The target is a retrotransposon gag domain-containing protein from the gambiae species complex.

Target sequence: MPNIRFTAPAPTHQQQQQQQSDEEDASFSSSKDGLLTKLYQENQDMKAKIAELEGMIGQAKPFDATHVKALVQPFSGDDLMDIHTWLAKLEDTFRVLKVGKTEQLVAACGLLTGNAEVFRRITTLKDYDDFRTKLVEEFRYNKLTDETIVKELRKHTLKDNNVHRYVLEMIERASGYAIAEIDLVDIIVDGLKDNSRNVVMLYGAKTIQELKVLLPRYKKRRINLASQ

Starting nanobody, numbered sequentially along the chain: QLQLVESGGGLVQPGGSLRLSCEASGFDVSISNMGWYRQAPGKQRELVAFINNEGDLTYADSVKGRFTISRDNAKNTVYLQMNSLRPEDTAIYYCAKSRSLSFPEKLELIQYWGKGTPVTVSS

Computed backbone of the complex, before any changes:
């Protein structure tokens, strides 16, 4: 689990220097002095208003949903991703990036695809807490059994030459299910669809980490798994 | 915990038949690579018959046409039907689960072995 910390900018100035605005500057004198005092006060009021607006602009700095999309995969509601596992990842990301409540709903909705997007279009969502409740109610029964997940995982196979991405996608799809690590390795290796002797080295791995160590050598020896 | 329990071995006359059974627990044979292997006295363990997780069948040349591997998914059981038995078929027969769908002959890829069931073919 990545631990990304964002530190708010620290205040960099101190009001230690003597300024005419911090002292009792009022001097009661002639009408000229009265006018200058009034203009000074209006100038100070405008500076205070500018500082207030600059603070509001800083607090309203645009949230970029691209950061959330970079860290959290879309949720379709029609694949293997368990809704509880997905929400935990999403909410951890919101915590790390300090995403505000209003922006949480927008970002979460922007990640919906497939069946979940249709559900969003036909459902009134008031805020993120409502989003969470209604998505869980709608999609909590989509999780496959541990036995059924193996059959579905075997349907995902290497389709291009990016072995590393394929392996990561398989790990992601298996997330939230109780699959022995050695079995997941074997499912991943089967999905390479490599009938040559080059694949035999990968069966030496009993863990995902061991598999990842072998993959660079395997990739160099992989001669021709061009599609059919 | 994974378990493989063989049964059905015994003494039979040449030309006879036996049906070996391998009941599995702790995993689903219908999506597994399963095989029968045998070891005669003084010889190395060798492949007899194999059914991979895609349903493809492999037989050793010495048993082709005489032996049939099959599975019953409802009983989670793998069978070896052995017909036209010969004295050279005498061995201990082992059920096994393999990690590999394509390399049944590589014994180092066997994940689990059964205890074995003896088969004796003699007059």
């Amino acid at each position: 689990m990545p631990n990304i910390r964002f530190t708010a900018p620290a205040p960099t100035h101190q009001q230690q220097q003597q300024q005419q605005s911090d002292e009792e500057d009022a001097s009661f004198s002639s009408s000229k002095d009265g006018l200058l005092t009034k203009l000074y006060q209006e100038n100070q009021d405008m500076k205070a208003k500018i500082a207030e607006l600059e603070g509001m602009i800083g607090q309203a700095k645009p949230f970029d949903a691209t950061h959330v999309k970079a860290l959290v995969q879309p949720f379709s509601g029609d694949d293997l991703m368990d809704i509880h596992t997905w929400l935990a990842k999403l909410e951890d990301t919101f915590r790390v990036l300090k995403v505000g409540k209003t922006e949480q709903l927008v970002a979460a909705c922007g990640l919906l695809t497939g069946n979940a997007e249709v559900f969003r279009r036909i459902t009134t969502l008031k805020d993120y807490d409502d989003f969470r409740t209604k998505l869980v109610e709608e999609f909590r029964y989509n999780k496959l059994t541990d036995e059924t997940i193996v059959k579905e995982l075997r349907k995902h196979t290497l389709k291009d030459n990016n072995v590393h991405r394929y392996v990561l996608e398989m790990i992601e799809r298996a997330s939230g299910y109780a699959i022995a690590e050695i079995d997941l390795v074997d499912i991943i290796v089967d999905g390479l669809k490599d009938n040559s002797r080059n694949v035999v080295m990968l069966y030496g791995a009993k863990t995902i980490q061991e598999l990842k160590v072998l993959l660079p050598r395997y990739k160099k020896r992989r001669i021709n798994l061009a599609s059919q | 915990q994974l378990q493989l329990v063989e049964s059905g071995g015994g003494l039979v006359q040449p030309g006879g038949s036996l049906r070996l059974s391998c009941e599995a627990s702790g995993f689903d044979v219908s999506i597994s690579n399963m095989g029968w292997y045998r070891q005669a006295p003084g010889k190395q363990r060798e492949l007899v018959a194999f059914i991979n997780n895609e349903g493809d069948l492999t037989y050793a040349d010495s048993v082709k046409g005489r032996f049939t591997i099959s599975r019953d998914n409802a009983k989670n059981t793998v069978y070896l039907q052995m017909n036209s038995l010969r004295p050279e078929d005498t061995a201990i027969y082992y059920c096994a689960k393999s990690r590999s769908l394509s390399f049944p002959e590589k014994l180092e890829l066997i994940q689990y072995w059964g205890k074995g069931t003896p088969v004796t073919v003699s007059s």

Every structure and every effect on binding described here is computed, not measured.

Round 1. The binder's L101, in CDR3, rests against target D190. Does L101P improve binding, or is it a liability?

Prediction: It improves binding, and L101P enters the parent sequence, the best design so far and the basis for the next round. Proline still touches D190, so the gain may come from its ring stiffening the loop.

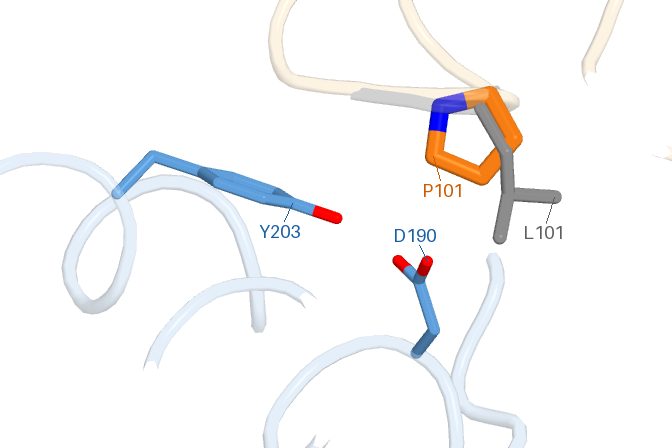
L101P beside target D190 and Y203, with the old side chain gray, the new one orange and target residues blue. Throughout, dashed lines are the polar contacts of just the one model drawn; the discussion ignores those that don't recur across predictions.

Round 2. R99 in CDR3 contacts target I182, D186 and Y203, forms a salt bridge with D186, and hydrogen-bonds to the backbone of Y203 and A205. What does R99L do to affinity?

Prediction: It lowers it sharply, and the parent stays. No reliable binding pose emerges, probably because leucine can supply neither the charge nor the side-chain hydrogen bonds.

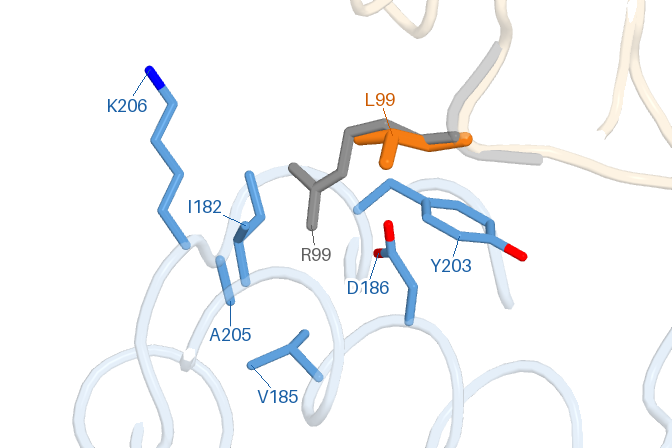
R99L laid onto the parent's pose, near target I182, D186, Y203 and A205.

Round 3. S100 in CDR3 sits against target Y203. What consequence does S100K have for binding?

Prediction: Binding becomes much weaker, and the mutation is dropped. The binder cannot be placed with confidence. A long, charged lysine may not fit where serine meets the aromatic ring.

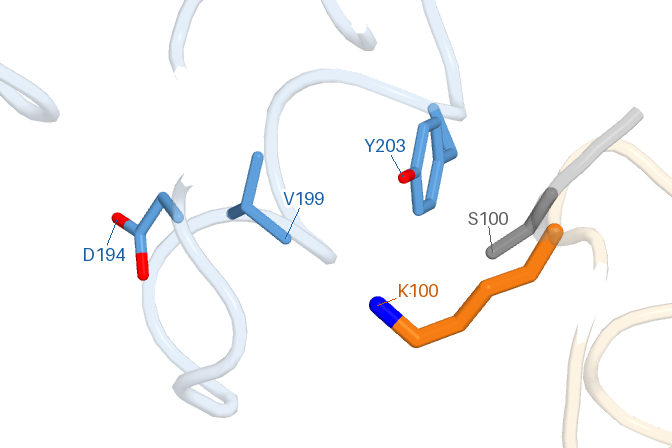
S100K with target D194, V199 and Y203.

Round 4. In CDR3, R99 pairs with target D186, and both R99 and L109 touch target Y203. Does R99A with L109W undermine what the parent does well?

Prediction: Yes, severely, and neither is kept. The complex has no dependable geometry. Losing arginine could suffice, as round 2 suggests, so the effect of tryptophan is unknown.

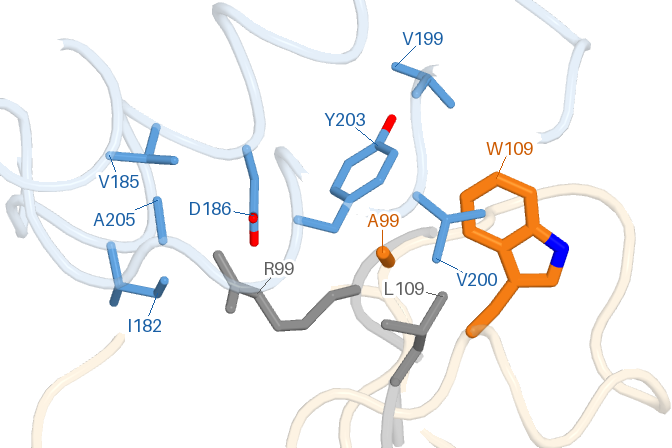
R99A and L109W with target D186, V200 and Y203.

Round 5. F103 in CDR3 lies across target S196, R197, V199 and V200. Is F103L an improvement or a liability?

Prediction: It is a serious liability, so F103 stays. The pose becomes uncertain. Leucine is also hydrophobic, which suggests that this patch needs the breadth of a flat ring.

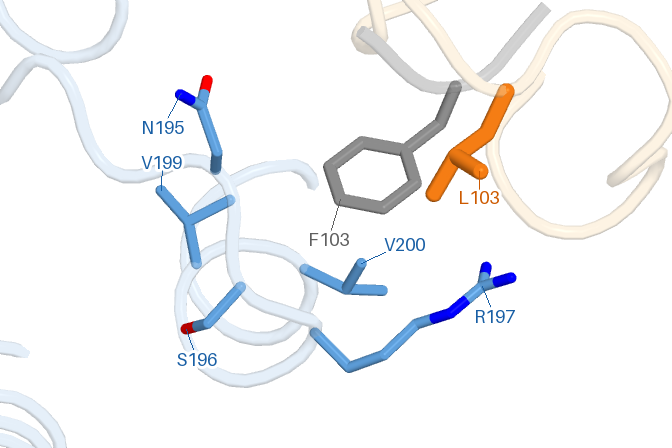
F103L with target S196, R197, V199 and V200.

Round 6. In CDR3, S100 touches target Y203 and S102 hydrogen-bonds to target N195. What do S100R and S102Y together do to affinity?

Prediction: They lower it greatly, and both are discarded. No convincing pose is found. Arginine may crowd position 100, as lysine seems to, but the two mutations cannot be judged separately.

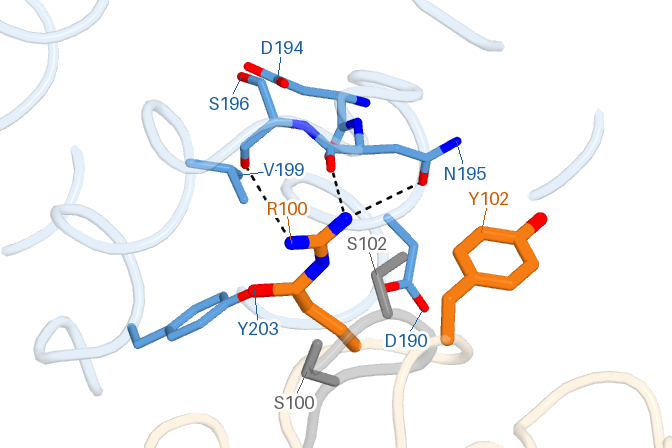
S100R and S102Y with target D190, N195 and Y203.

Round 7. The binder's R99 forms its salt bridge with target D186, while neighboring S100 meets target Y203. What follows for binding from R99E with S100G?

Prediction: Binding becomes far weaker, and the parent stands. The binder's placement is unresolved. Glutamate would probably repel D186, and glycine may loosen the loop, though their shares are unknown.

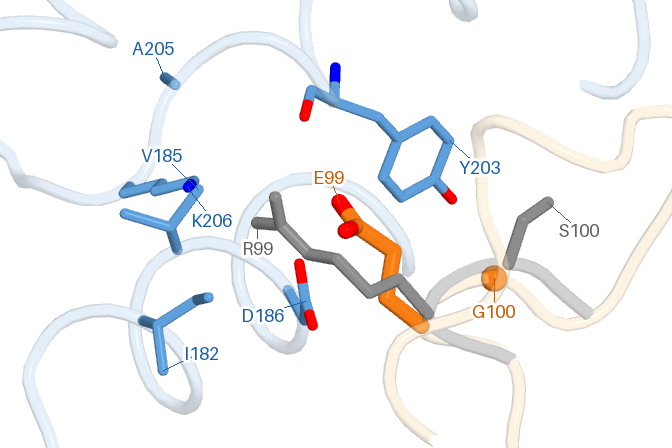
R99E and S100G laid onto the parent's pose, near target D186, Y203 and A205.

Round 8. The binder's S102 hydrogen-bonds to N195 in a target loop. Does S102D undermine the parent's binding?

Prediction: Yes, badly, and it is not carried forward. There is no trustworthy pose to inspect, but a negative charge may be unwelcome near target D190 and D194.

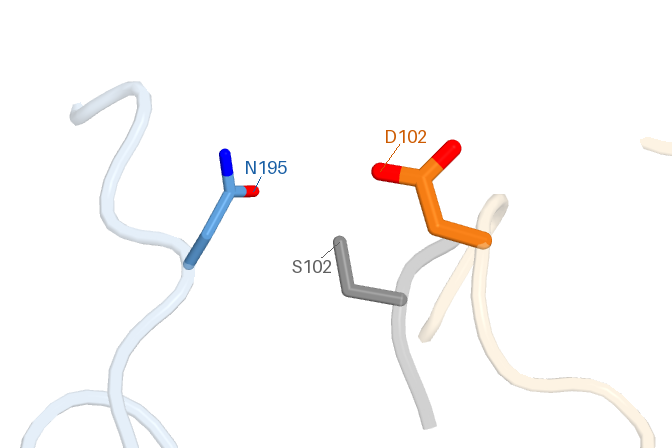
S102D with target N195.

Round 9. N53 in CDR2 hydrogen-bonds to target D190. Does N53S help binding or hinder it?

Prediction: It hinders it, and the parent is unchanged. The binding geometry is uncertain. Serine may be too short to preserve the bond and too small to offer packing instead.

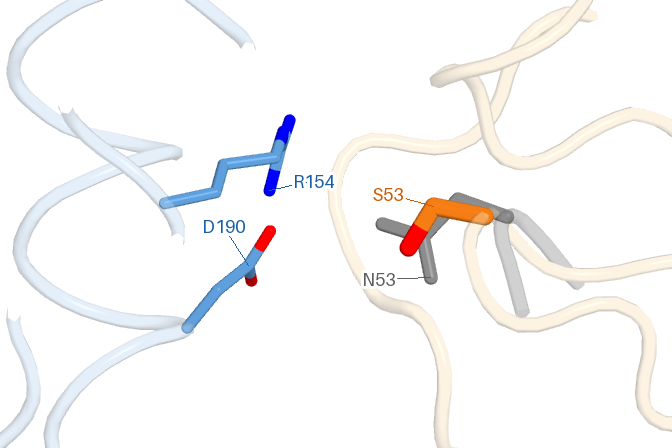
N53S with target R154 and D190.

Round 10. The binder's N53 and S102 hydrogen-bond to target D190 and N195, respectively. What does N53S with S102E do to affinity?

Prediction: It lowers it steeply, and neither mutation is retained. No reliable complex forms in the calculation. The loss exceeds that of N53S alone, suggesting again that an acid suits position 102 poorly.

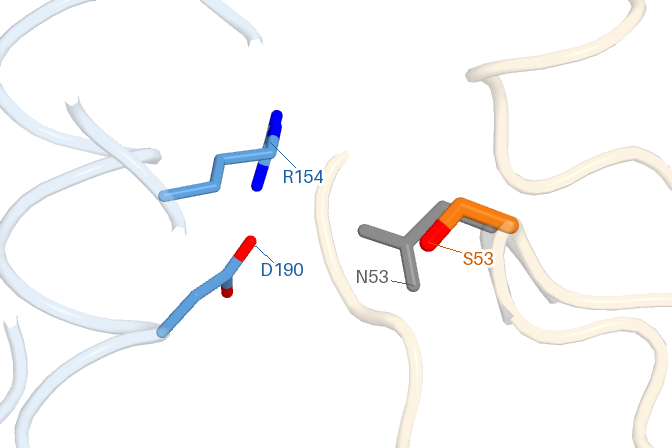
N53S laid onto the parent's pose, near target R154 and D190.

Round 11. The parent still has N53 bonded to target D190. What consequence does N53Y have for binding?

Prediction: Binding becomes stronger, and N53Y joins the parent sequence. Tyrosine lies against target R154 and D190. In CDR1, I31 gains contact with target K151 and a backbone hydrogen bond to R154. The broader packing appears to outweigh the lost asparagine bond.

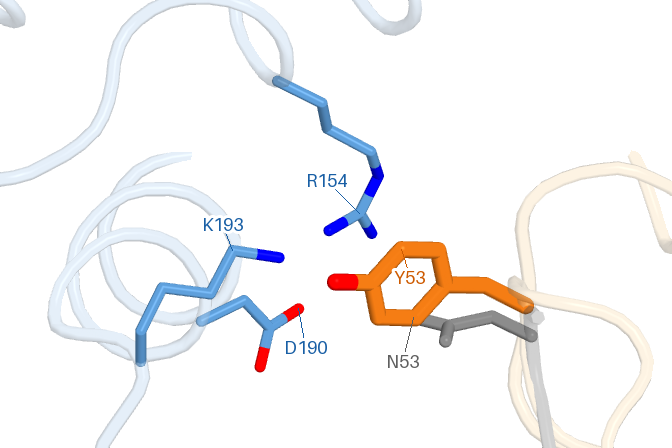
N53Y with target R154, D190 and K193.

Round 12. K106 in CDR3 touches target V200 and lies close to target R197, which is also positive. Does K106L undermine what the parent does well?

Prediction: No, it builds on it, and K106L is kept. Leucine preserves the V200 contact, while binder S30 gains a hydrogen bond to target E147. Removing the repulsion while keeping nonpolar packing is the likely benefit.

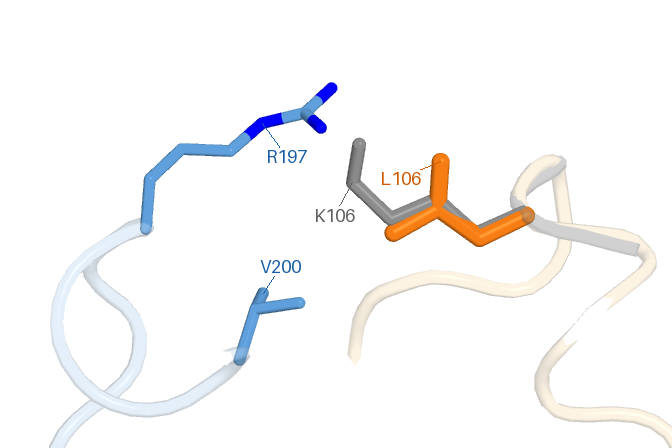
K106L with target R197 and V200.

Round 13. In the updated parent, R99 still engages target I182, D186, Y203 and A205. Is R99L an improvement or a liability in this setting?

Prediction: It is again a major liability, and arginine stays. The variant has no credible pose, so the gains elsewhere apparently cannot replace arginine's polar bonds.

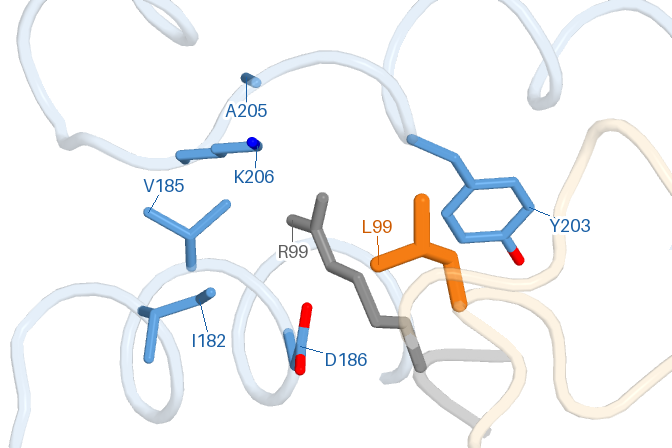
R99L with target I182, D186, Y203 and A205.

Round 14. S30 in CDR1 hydrogen-bonds to target E147, and L109 in CDR3 leans on target Y203. What do S30Q and L109F do to affinity?

Prediction: They lower it markedly, and both are dropped. Q30 loses the bond and only grazes target K151, while F109 contacts target V200 and Y203. Binder Y53 gains a hydrogen bond to target K193, and binder D28 is no longer near the like charge of E147. Several of these changes look favorable, so the contacts do not explain so large a loss, and neither mutation can be singled out.

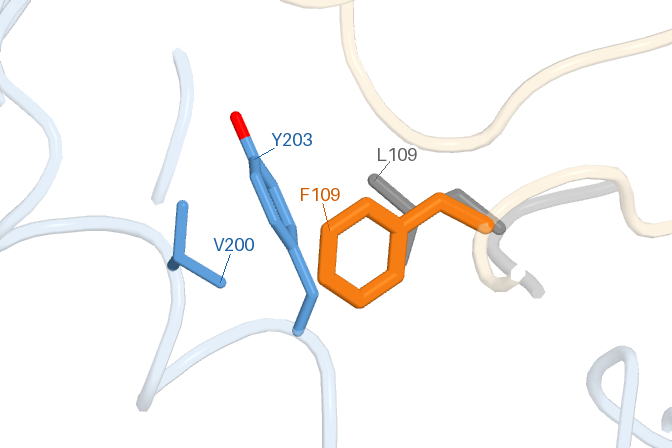
L109F with target V200 and Y203.

Round 15. D28 in CDR1 sits near the similarly negative target E147, and S102 in CDR3 hydrogen-bonds to target N195. How do D28P and S102K together affect binding?

Prediction: Binding becomes stronger, and both enter the parent sequence. P28 nestles against target D146 and E147. K102 keeps a hydrogen bond to N195 and adds packing there, although binder Y53 loses contact with target D190. Proline probably relieves repulsion, and lysine may suit its acidic neighborhood, but neither is tested alone.

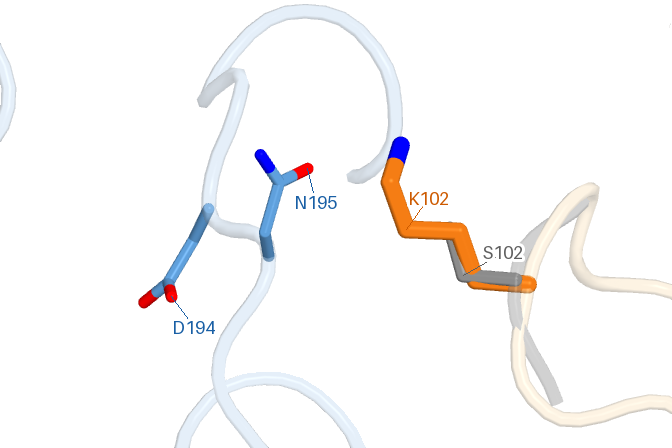
S102K with target D194 and N195.

The best design overall carries D28P, N53Y, L101P, S102K and K106L, and is predicted to bind far better than the starting nanobody.

Final sequence: QLQLVESGGGLVQPGGSLRLSCEASGFPVSISNMGWYRQAPGKQRELVAFINYEGDLTYADSVKGRFTISRDNAKNTVYLQMNSLRPEDTAIYYCAKSRSPKFPELLELIQYWGKGTPVTVSS

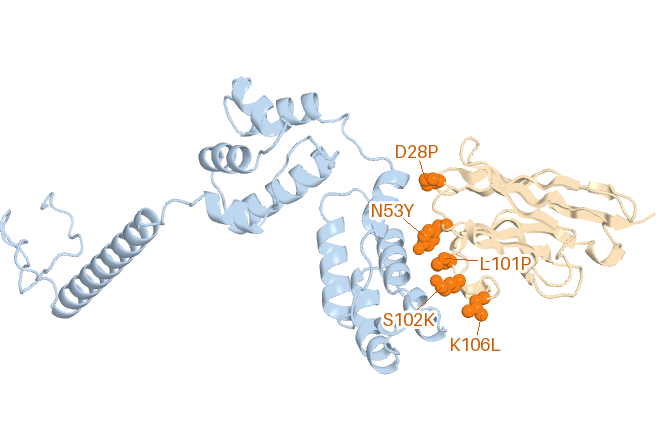
The final complex, with the target pale blue, the binder pale orange and side chains that differ from the start as orange spheres.

The predictions favor an interface carried mainly by CDR3. They call for arginine at binder position 99, reaching target D186 and the backbone of Y203 and A205, and phenylalanine at 103, covering target R197 and V200. Between them, they favor proline at 101 and retaining the small serine at 100, which joins binder L109 against target Y203. Position 102 accepts serine or lysine bonded to target N195. Near target R197, nonpolar leucine is preferred at 106, and binder E105 supplies a salt bridge in the final model.

Outside CDR3, the favored binder has tyrosine at 53 against target R154, with an uncharged P28, a hydrogen-bonding S30 and a hydrophobic I31 along the target helix from D146 to K151.

The predictions argue against replacing the binder's R99, shrinking the side chains at 53 or 103, placing a long basic residue at 100, or putting an acid at 102. They also disfavor enlarging 30 and 109 together, and suggest keeping like charges away from target E147 and R197.